Student: The target is a lipid/polyisoprenoid-binding YceI-like domain-containing protein from unclassified Halieaceae: MPISIRSLTCVALLLVTQATLADWRLTGASKVGYVSIKNNAIAEHNYFSGVTGSLNKKGQLKVSIDLSTVETQVDIRNQRMRDLFFEVMQYPEAVVTAQLDMQELAQVESGAPLELVKPFTLSLHGIESTGEAHLRIVSVGGRAWVSTVRPILISAADFGLEGGVAALRKIAGLEAIAAVVPVSVNLKLVKK

The starting design is a 64-residue minibinder: MLTYEEIAYEVARIIMKNPEISDKKMGKIIKKLLKENGYNPSNEELKKFLEKYELESFWEGIEE

Structure prediction before any mutation:
């Protein structure tokens, strides 16, 4: 009676199943960038380098942004952003969550390019708000890249930051600083 | 006594709490903070301080 043959088949199926059910982690190559617009005419690129997170087997995406890693290319401005604008001592992280469904998750695992529009929740400055992201995901060889197809538009007022924008405008002697901020996301993930 | 860097930080903190403050009033506050901490910069030194800490918009409020 070849029970061992049936047992071997079951073991092979279990190994294949585990190979296709993977958690993913963000790598240190991930960046979140935003554009600041001064006087309705001057755009500057800014970013956060402290980006961590995961995509688990249930499709739960979590991205944590260490706000102390803000880079504006000017040291005193970075300090003001950390200490006075974001208040990172009290609110050290921005946290984004979103949910992929099983078909989207399977497409990520298969390596076929995926474009999707997903609702997300952002926690920033002690306030939670929702938005929508248009993303492209490509995966090859246990690595995945997630990028915004178009910038995510974040309103400072949604997070109680409009006063901070006004103060930054005043400090810089500007007529205007845009209170709606385009955000680009470039995540690199690896299978765990 | 505060350093120049600490004075620049305090200036930014005041503006964050009072974004409506006039340039002239803020300029007077900057002069007062410098004097209170034992500094008496020349106009050239003061301009360099304001430029270094991105506060040059307040120069007119400091100038007489």
């Amino acid at each position: 009676m070849p029970i061992s043959i049936r047992s071997l088949t079951c073991v092979a199926l279990l190994l294949v199943t585990q190979a296709t059910l993977a958690d993913w982690r963000l790598t240190g190559a991930s960046k979140v960038g935003y554009v600041s617009i001064k006087n309705n005419a001057i755009a500057e690129h800014n970013y956060f380098s402290g980006v961590t997170g995961s995509l688990n087997k249930k499709g739960q995406l979590k991205v944590s942004i260490d706000l102390s890693t803000v880079e504006t290319q000017v040291d005193i401005r970075n300090q003001r952003m950390r200490d006075l604008f974001f208040e990172v001592m009290q609110y050290p992280e921005a946290v984004v969550t979103a949910q992929l469904d099983m078909q989207e998750l399977a497409q990520v695992e298969s390596g076929a390019p995926l474009e999707l529009v997903k609702p997300f929740t952002l926690s920033l400055h002690g306030i939670e708000s929702t938005g929508e992201a248009h993303l492209r995901i490509v995966s090859v060889g246990g690595r995945a890249w997630v990028s915004t197809v178009r910038p995510i538009l974040i309103s400072a007022a949604d997070f109680g930051l409009e006063g901070g924008v006004a103060a930054l405008r005043k400090i810089a002697g500007l007529e205007a600083i845009a209170a709606v901020v385009p955000v680009s996301v470039n995540l690199k993930l690896v299978k765990k | 006594m505060l350093t120049y860097e600490e004075i620049a930080y305090e200036v930014a903190r005041i503006i964050m709490k009072n974004p409506e403050i006039s340039d002239k009033k803020m300029g007077k506050i900057i002069k007062k903070l410098l004097k209170e901490n034992g500094y008496n910069p020349s106009n050239e030194e003061l301009k360099k301080f304001l430029e270094k800490y991105e506060l040059e918009s307040f120069w007119e409020g400091i100038e007489e």

Where do they meet?

Tutor: On a mostly helical site spanning target residues V74 to F85 and G163 to G173; all lower numbers here belong to the binder. Every structure and outcome we discuss is computed, not measured.

In the binder's first helix, Y9 lies against Q79, D83 and L84, A12 against R80, and R13 against L84. I15 meets A167, K170 and I171, while M16 meets L84, F85 and A167. Next, P19 rests on A166 and A167, and target K170 makes a hydrogen bond with the I21 backbone and a salt bridge with D23. Farther along, Y53 and E54 sit by target I76, and S57 and F58 by I171.

Each design is compared with its parent, the best design so far.

Student: What does Y53→F do in the third helix?

Tutor: It ranks about level, so the parent stays. Either ring lies against target I76, and the backbone hydrogen bond to R80 persists, suggesting that the hydroxyl adds little.

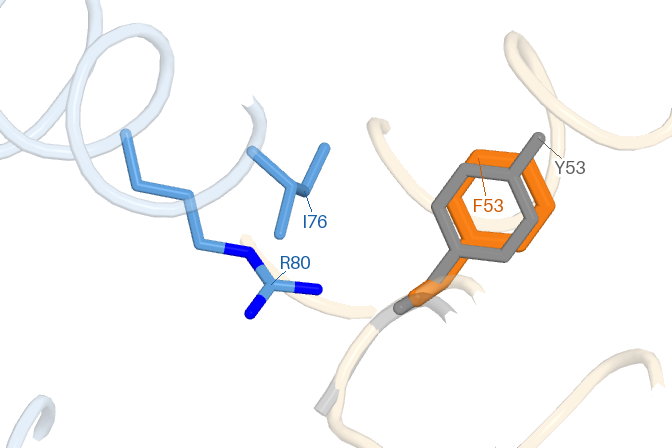
Y53→F beside I76 and R80, with the old side chain gray, the new one orange and target residues blue. These views use one predicted model apiece and draw its polar contacts as dashes; the description keeps to bonds found in a majority of the models.

Student: What about A12→N, K52→F and Y53→M?

Tutor: That design ranks lower. In the parent, A12 touches target R80, K52 grazes I76 and Y53 contacts both. The variant cannot be placed reliably, and no single substitution can be blamed.

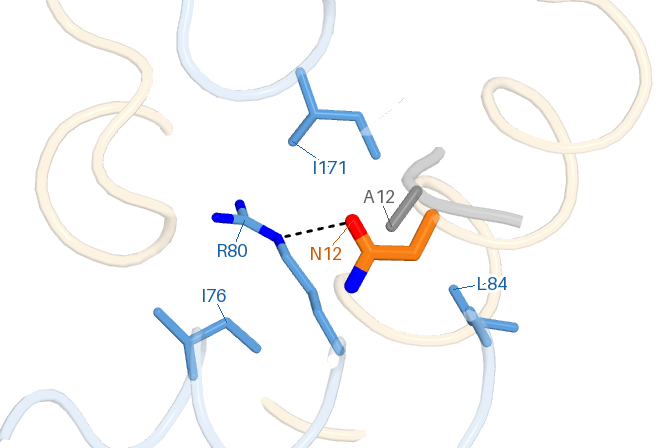
A12→N with target I76, R80, L84 and I171.

Student: And S57→R, in the fourth helix?

Tutor: It ranks lower. Serine's small hydroxyl hydrogen-bonds to the backbone of target I171. A long arginine may be unable to copy that close approach, though its placement is uncertain.

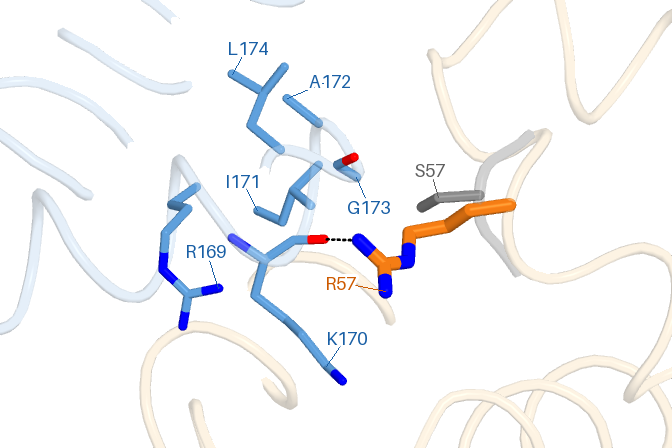
S57→R with target residues R169 through L174.

Student: How does S57→M fare?

Tutor: Methionine also ranks lower, with no dependable binding arrangement. It is uncharged, so the shared problem may be added length or the missing hydroxyl.

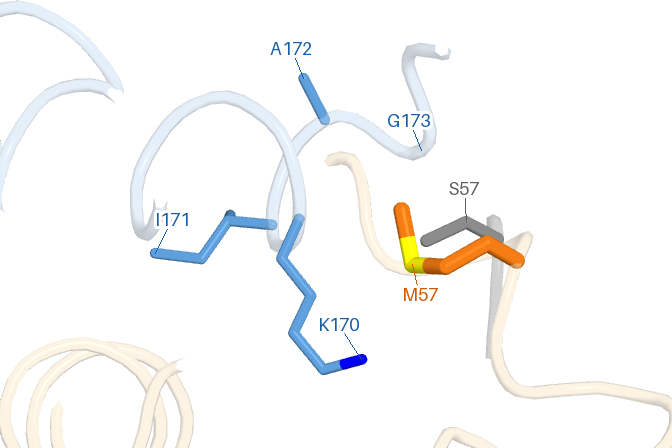
S57→M with target K170, I171, A172 and G173.

Student: Suppose I15→R, M16→G and F58→W come together?

Tutor: The result ranks lower, and its position on the target is unclear. The original side chains cover the hydrophobic patch around L84, F85, A167 and I171. Adding charge, removing a side chain or enlarging a ring could each disturb that fit.

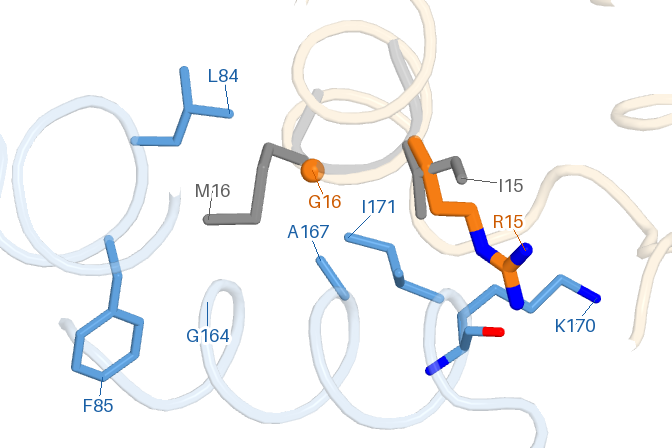
M16→G and I15→R laid onto the parent's pose, near target L84, F85, A167 and I171.

Student: What happens with I15→V?

Tutor: It ranks far higher and becomes the parent. Valine keeps isoleucine's contacts with target A167, K170 and I171. Binder M16 now also reaches G164 and L168, while Y53 loses I76. Perhaps the shorter branched side chain lets the first helix settle more snugly, but its own contacts do not explain the gain.

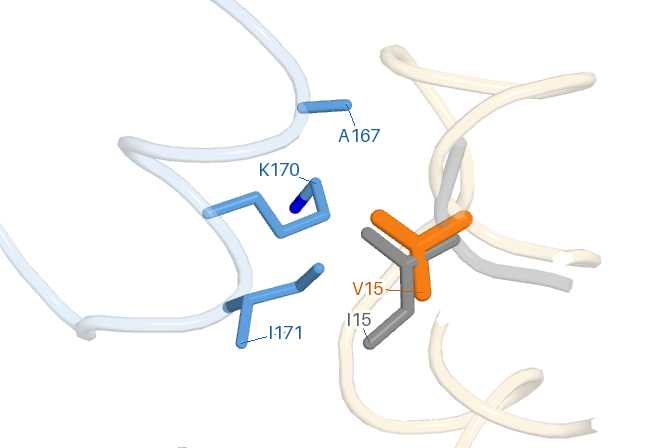
I15→V with target A167, K170 and I171.

Student: Where does S57→P land?

Tutor: It ranks lower than the new parent. Here serine hydrogen-bonds to the backbone of target K170 and I171, whereas proline simply rests against G173. That contact apparently fails to repay the lost bonding.

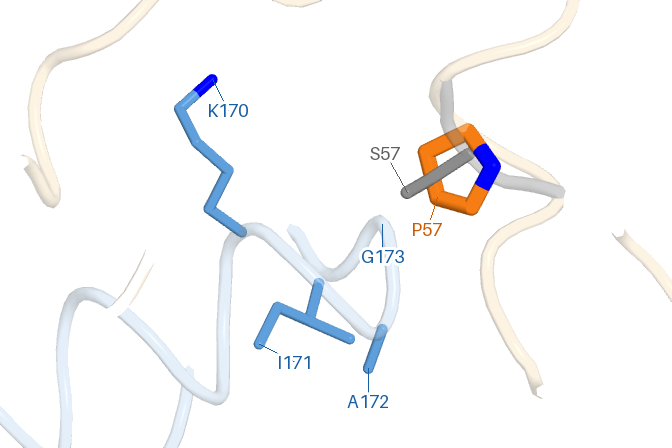
S57→P with target K170, I171, A172 and G173.

Student: How about Y9→F, R13→Y and Y53→L?

Tutor: Together they rank far lower. The parent's Y9 and R13 cover target Q79, D83 and L84, and its Y53 backbone bonds to R80. The new complex is too uncertain to show which contacts survive.

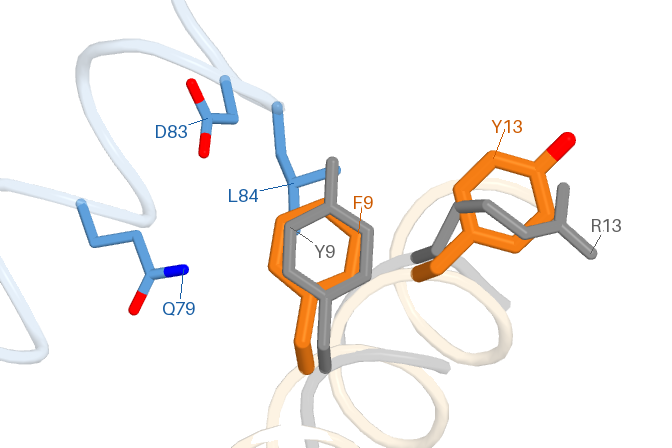
Y9→F and R13→Y with target Q79, D83 and L84.

Student: What does V15→M do?

Tutor: This design ranks far lower and has no reliable placement. Valine fits against target A167, K170 and I171. Since it also outranks isoleucine, the space probably suits a compact side chain better than a long, flexible one.

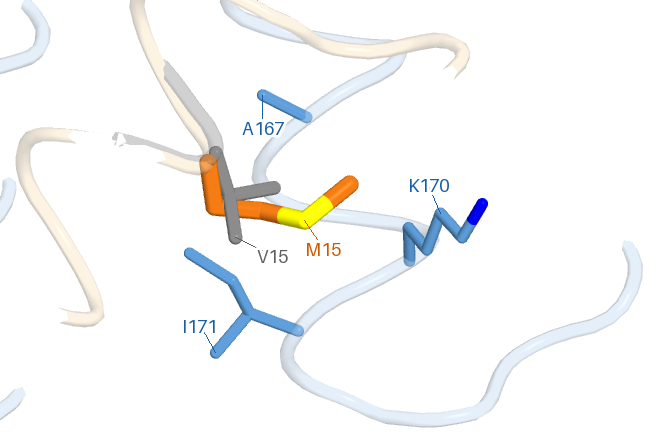
V15→M with target A167, K170 and I171.

Student: And M16→F, Y39→H and S57→P?

Tutor: The combination ranks far higher, and all three carry forward. F16 keeps methionine's contacts with target L84, F85, G164, A167 and L168 and adds I171. P57 trades serine's hydrogen bonding for contact with A172 and G173. Loop residue 39 has no persistent target contact before or after, and binder Y9 loses L84.

A broad aromatic ring filling the hydrophobic patch is a plausible cause, especially as proline alone ranks lower, but no design isolates F16.

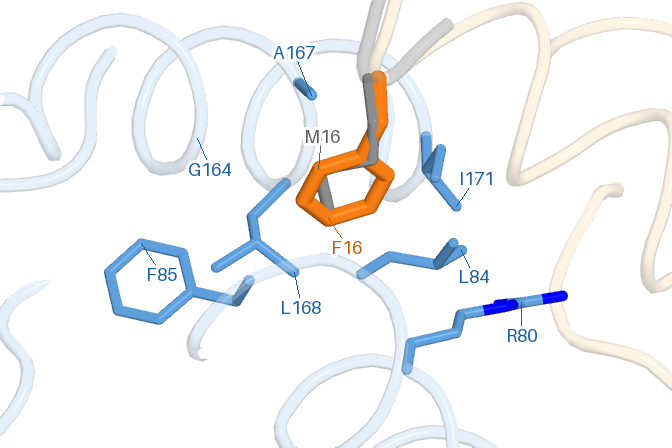
M16→F with target L84, F85, G164, A167, L168 and I171.

Student: What comes of Y9→F, F16→N and Y53→I?

Tutor: They rank far lower, leaving the binding geometry unresolved. Small, polar asparagine seems a poor substitute for the ring against target L84, F85 and L168. Changing Y9 beside Q79 and D83, or Y53 beside I76, may also matter.

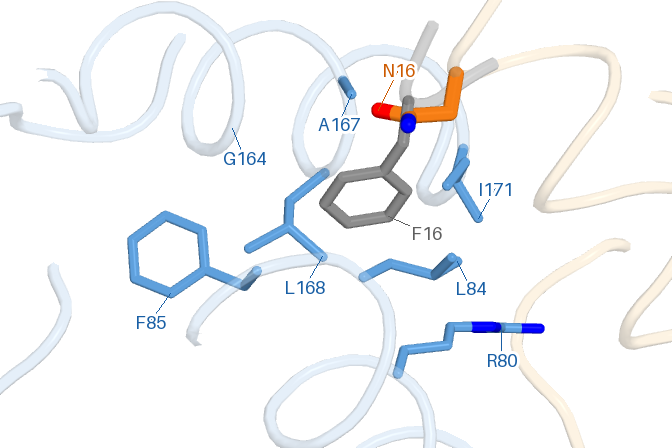
F16→N with target L84, F85, A167, L168 and I171.

Student: How do V15→A, F16→Y and L55→N compare?

Tutor: Far lower in rank, with no trustworthy new contacts. Alanine may underfill valine's space by target A167, and tyrosine may push a hydroxyl into the hydrophobic patch. L55 only brushes R80 and I171, but its replacement could contribute too.

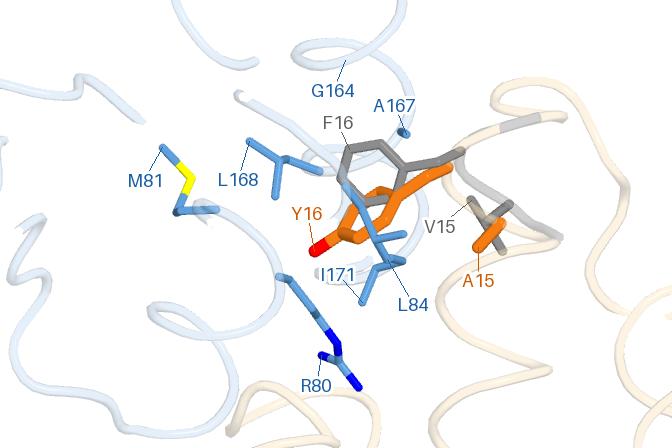
F16→Y and V15→A laid onto the parent's pose, near target L84, A167, L168 and I171.

Student: What about S22→R, L55→R and P57→M?

Tutor: This set ranks far lower. In the parent, S22 skims target K170, L55 lies near R80, and P57 meets A172 and G173. New arginines could be repelled by K170 and R80, and methionine may fit poorly at 57, but the prediction settles on no clear arrangement.

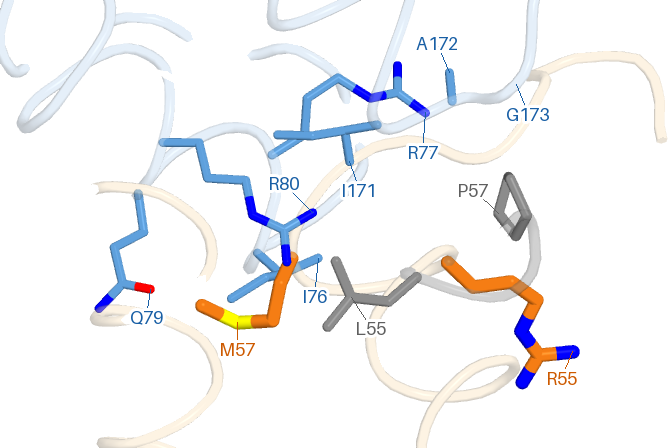
P57→M and L55→R laid onto the parent's pose, near target R80, I171, A172 and G173.

Student: And A12→E, R13→H and V15→L?

Tutor: Again the design ranks far lower. The old contacts, A12 with target R80, R13 with L84 and V15 around A167, have no dependable counterparts. Leucine may be too bulky at 15, though the other substitutions cloud that reading.

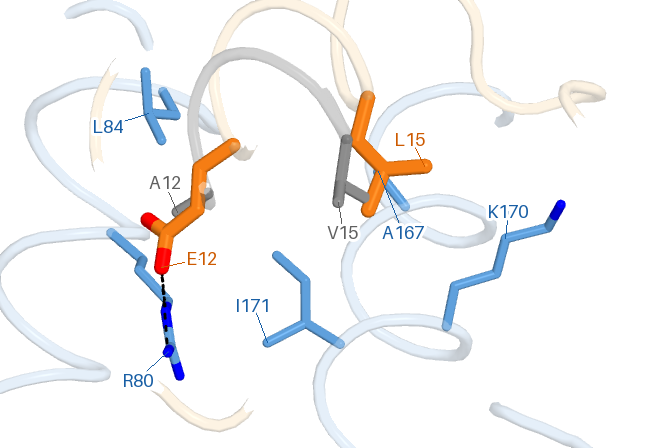
V15→L and A12→E with target R80, L84, A167, K170 and I171.

Student: What follows from E54→R, L55→I and F58→Y?

Tutor: The rank is essentially unchanged, and the parent stays. R54 keeps target I76 and gains V74 and a backbone hydrogen bond to R80, but brings positive charge near R77. I55 sits more fully against I171, and Y58 retains K170 and I171. Meanwhile binder V15 and F16 lose I171, so gains and losses may cancel.

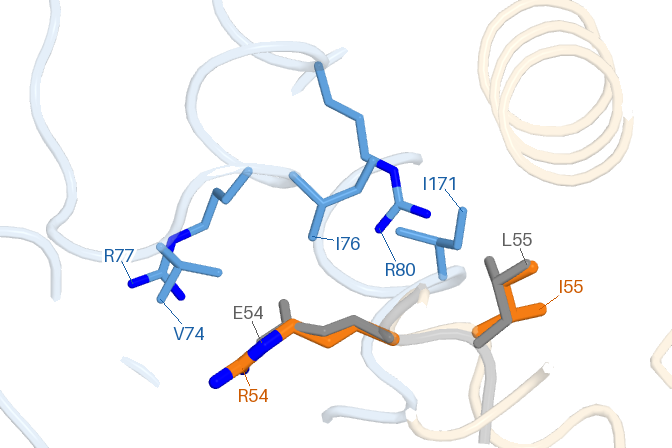
E54→R and L55→I with target V74, I76, R77, R80 and I171.

Student: How do Y9→N, R13→K and Y53→L fare?

Tutor: They rank far lower. Where Y9 lies against target Q79 and D83, N9 only grazes I76 and Q79. K13 preserves the L84 contact, while L53 keeps the backbone bond to R80 but loses I76. Losing the surface covered by the two rings is a likely cost.

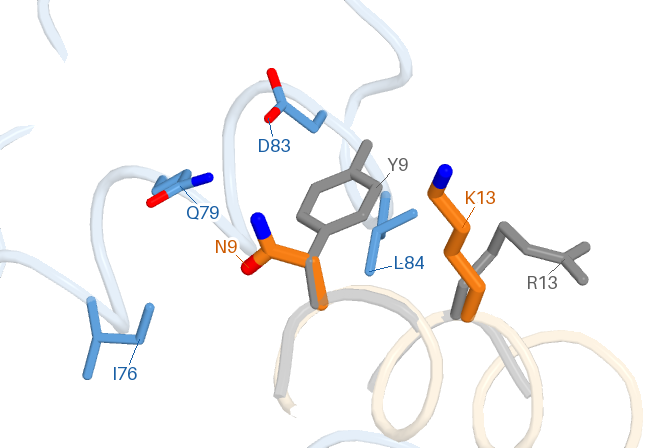
Y9→N and R13→K with target I76, Q79, D83 and L84.

Student: What does Y53→R do?

Tutor: It ranks lower. In this parent Y53 again touches target I76; arginine gives that up while retaining the backbone bond to R80. Given phenylalanine's earlier tie, the ring appears to be the useful feature.

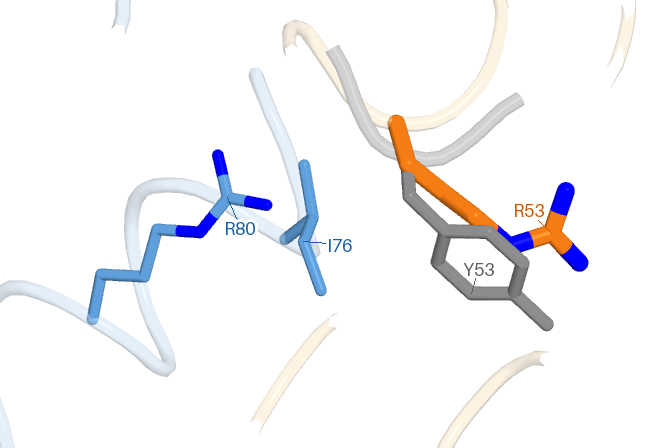
Y53→R with target I76 and R80.

Student: And Y9→K, R13→S and P19→D?

Tutor: That combination ranks lower. K9 keeps target Q79 but loses D83, S13 scarcely reaches L84, and D19 retains proline's contacts with A166 and A167. Binder F58 also comes away from K170 and I171. Thinner packing across the site may explain the drop.

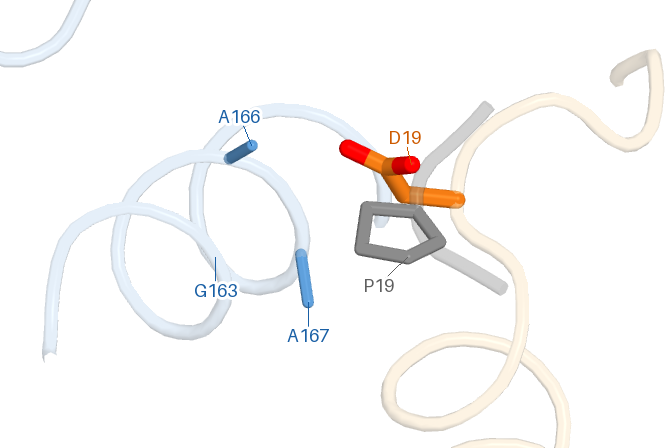
P19→D with target G163, A166 and A167.

Student: Which design is best overall?

Tutor: The one carrying I15→V, M16→F, Y39→H and S57→P. It ranks far higher than the start, and its interface is predicted with confidence: MLTYEEIAYEVARIVFKNPEISDKKMGKIIKKLLKENGHNPSNEELKKFLEKYELEPFWEGIEE

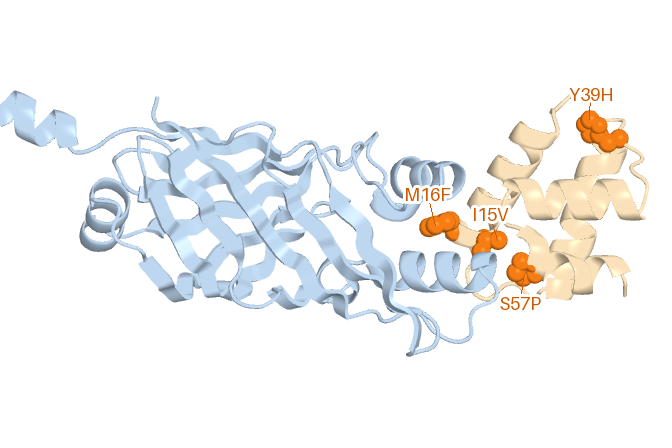
The final complex, with the target pale blue, the binder pale orange and side chains that differ from the start as orange spheres.

Student: So what does this target want from a binder?

Tutor: The predictions favor compact valine at 15 against target A167, K170 and I171, the clearest single gain. Beside it they appear to favor phenylalanine at 16, spanning the hydrophobic patch around L84, F85 and L168.

Around that core, the best model has tyrosine at 9 against Q79 and D83, an aromatic ring at 53 against I76, and another at 58 against K170 and I171. It also holds target K170 through the I21 backbone and acidic D23, although no substitution tests those. Position 57 seems to suit a small residue, with proline favored only alongside F16 and H39.

The predictions argue against long side chains at 15 or 57 and arginine at 53. Less directly, since the evidence comes from combined substitutions, they also discourage tiny or polar residues at 16 and removing the ring at 9.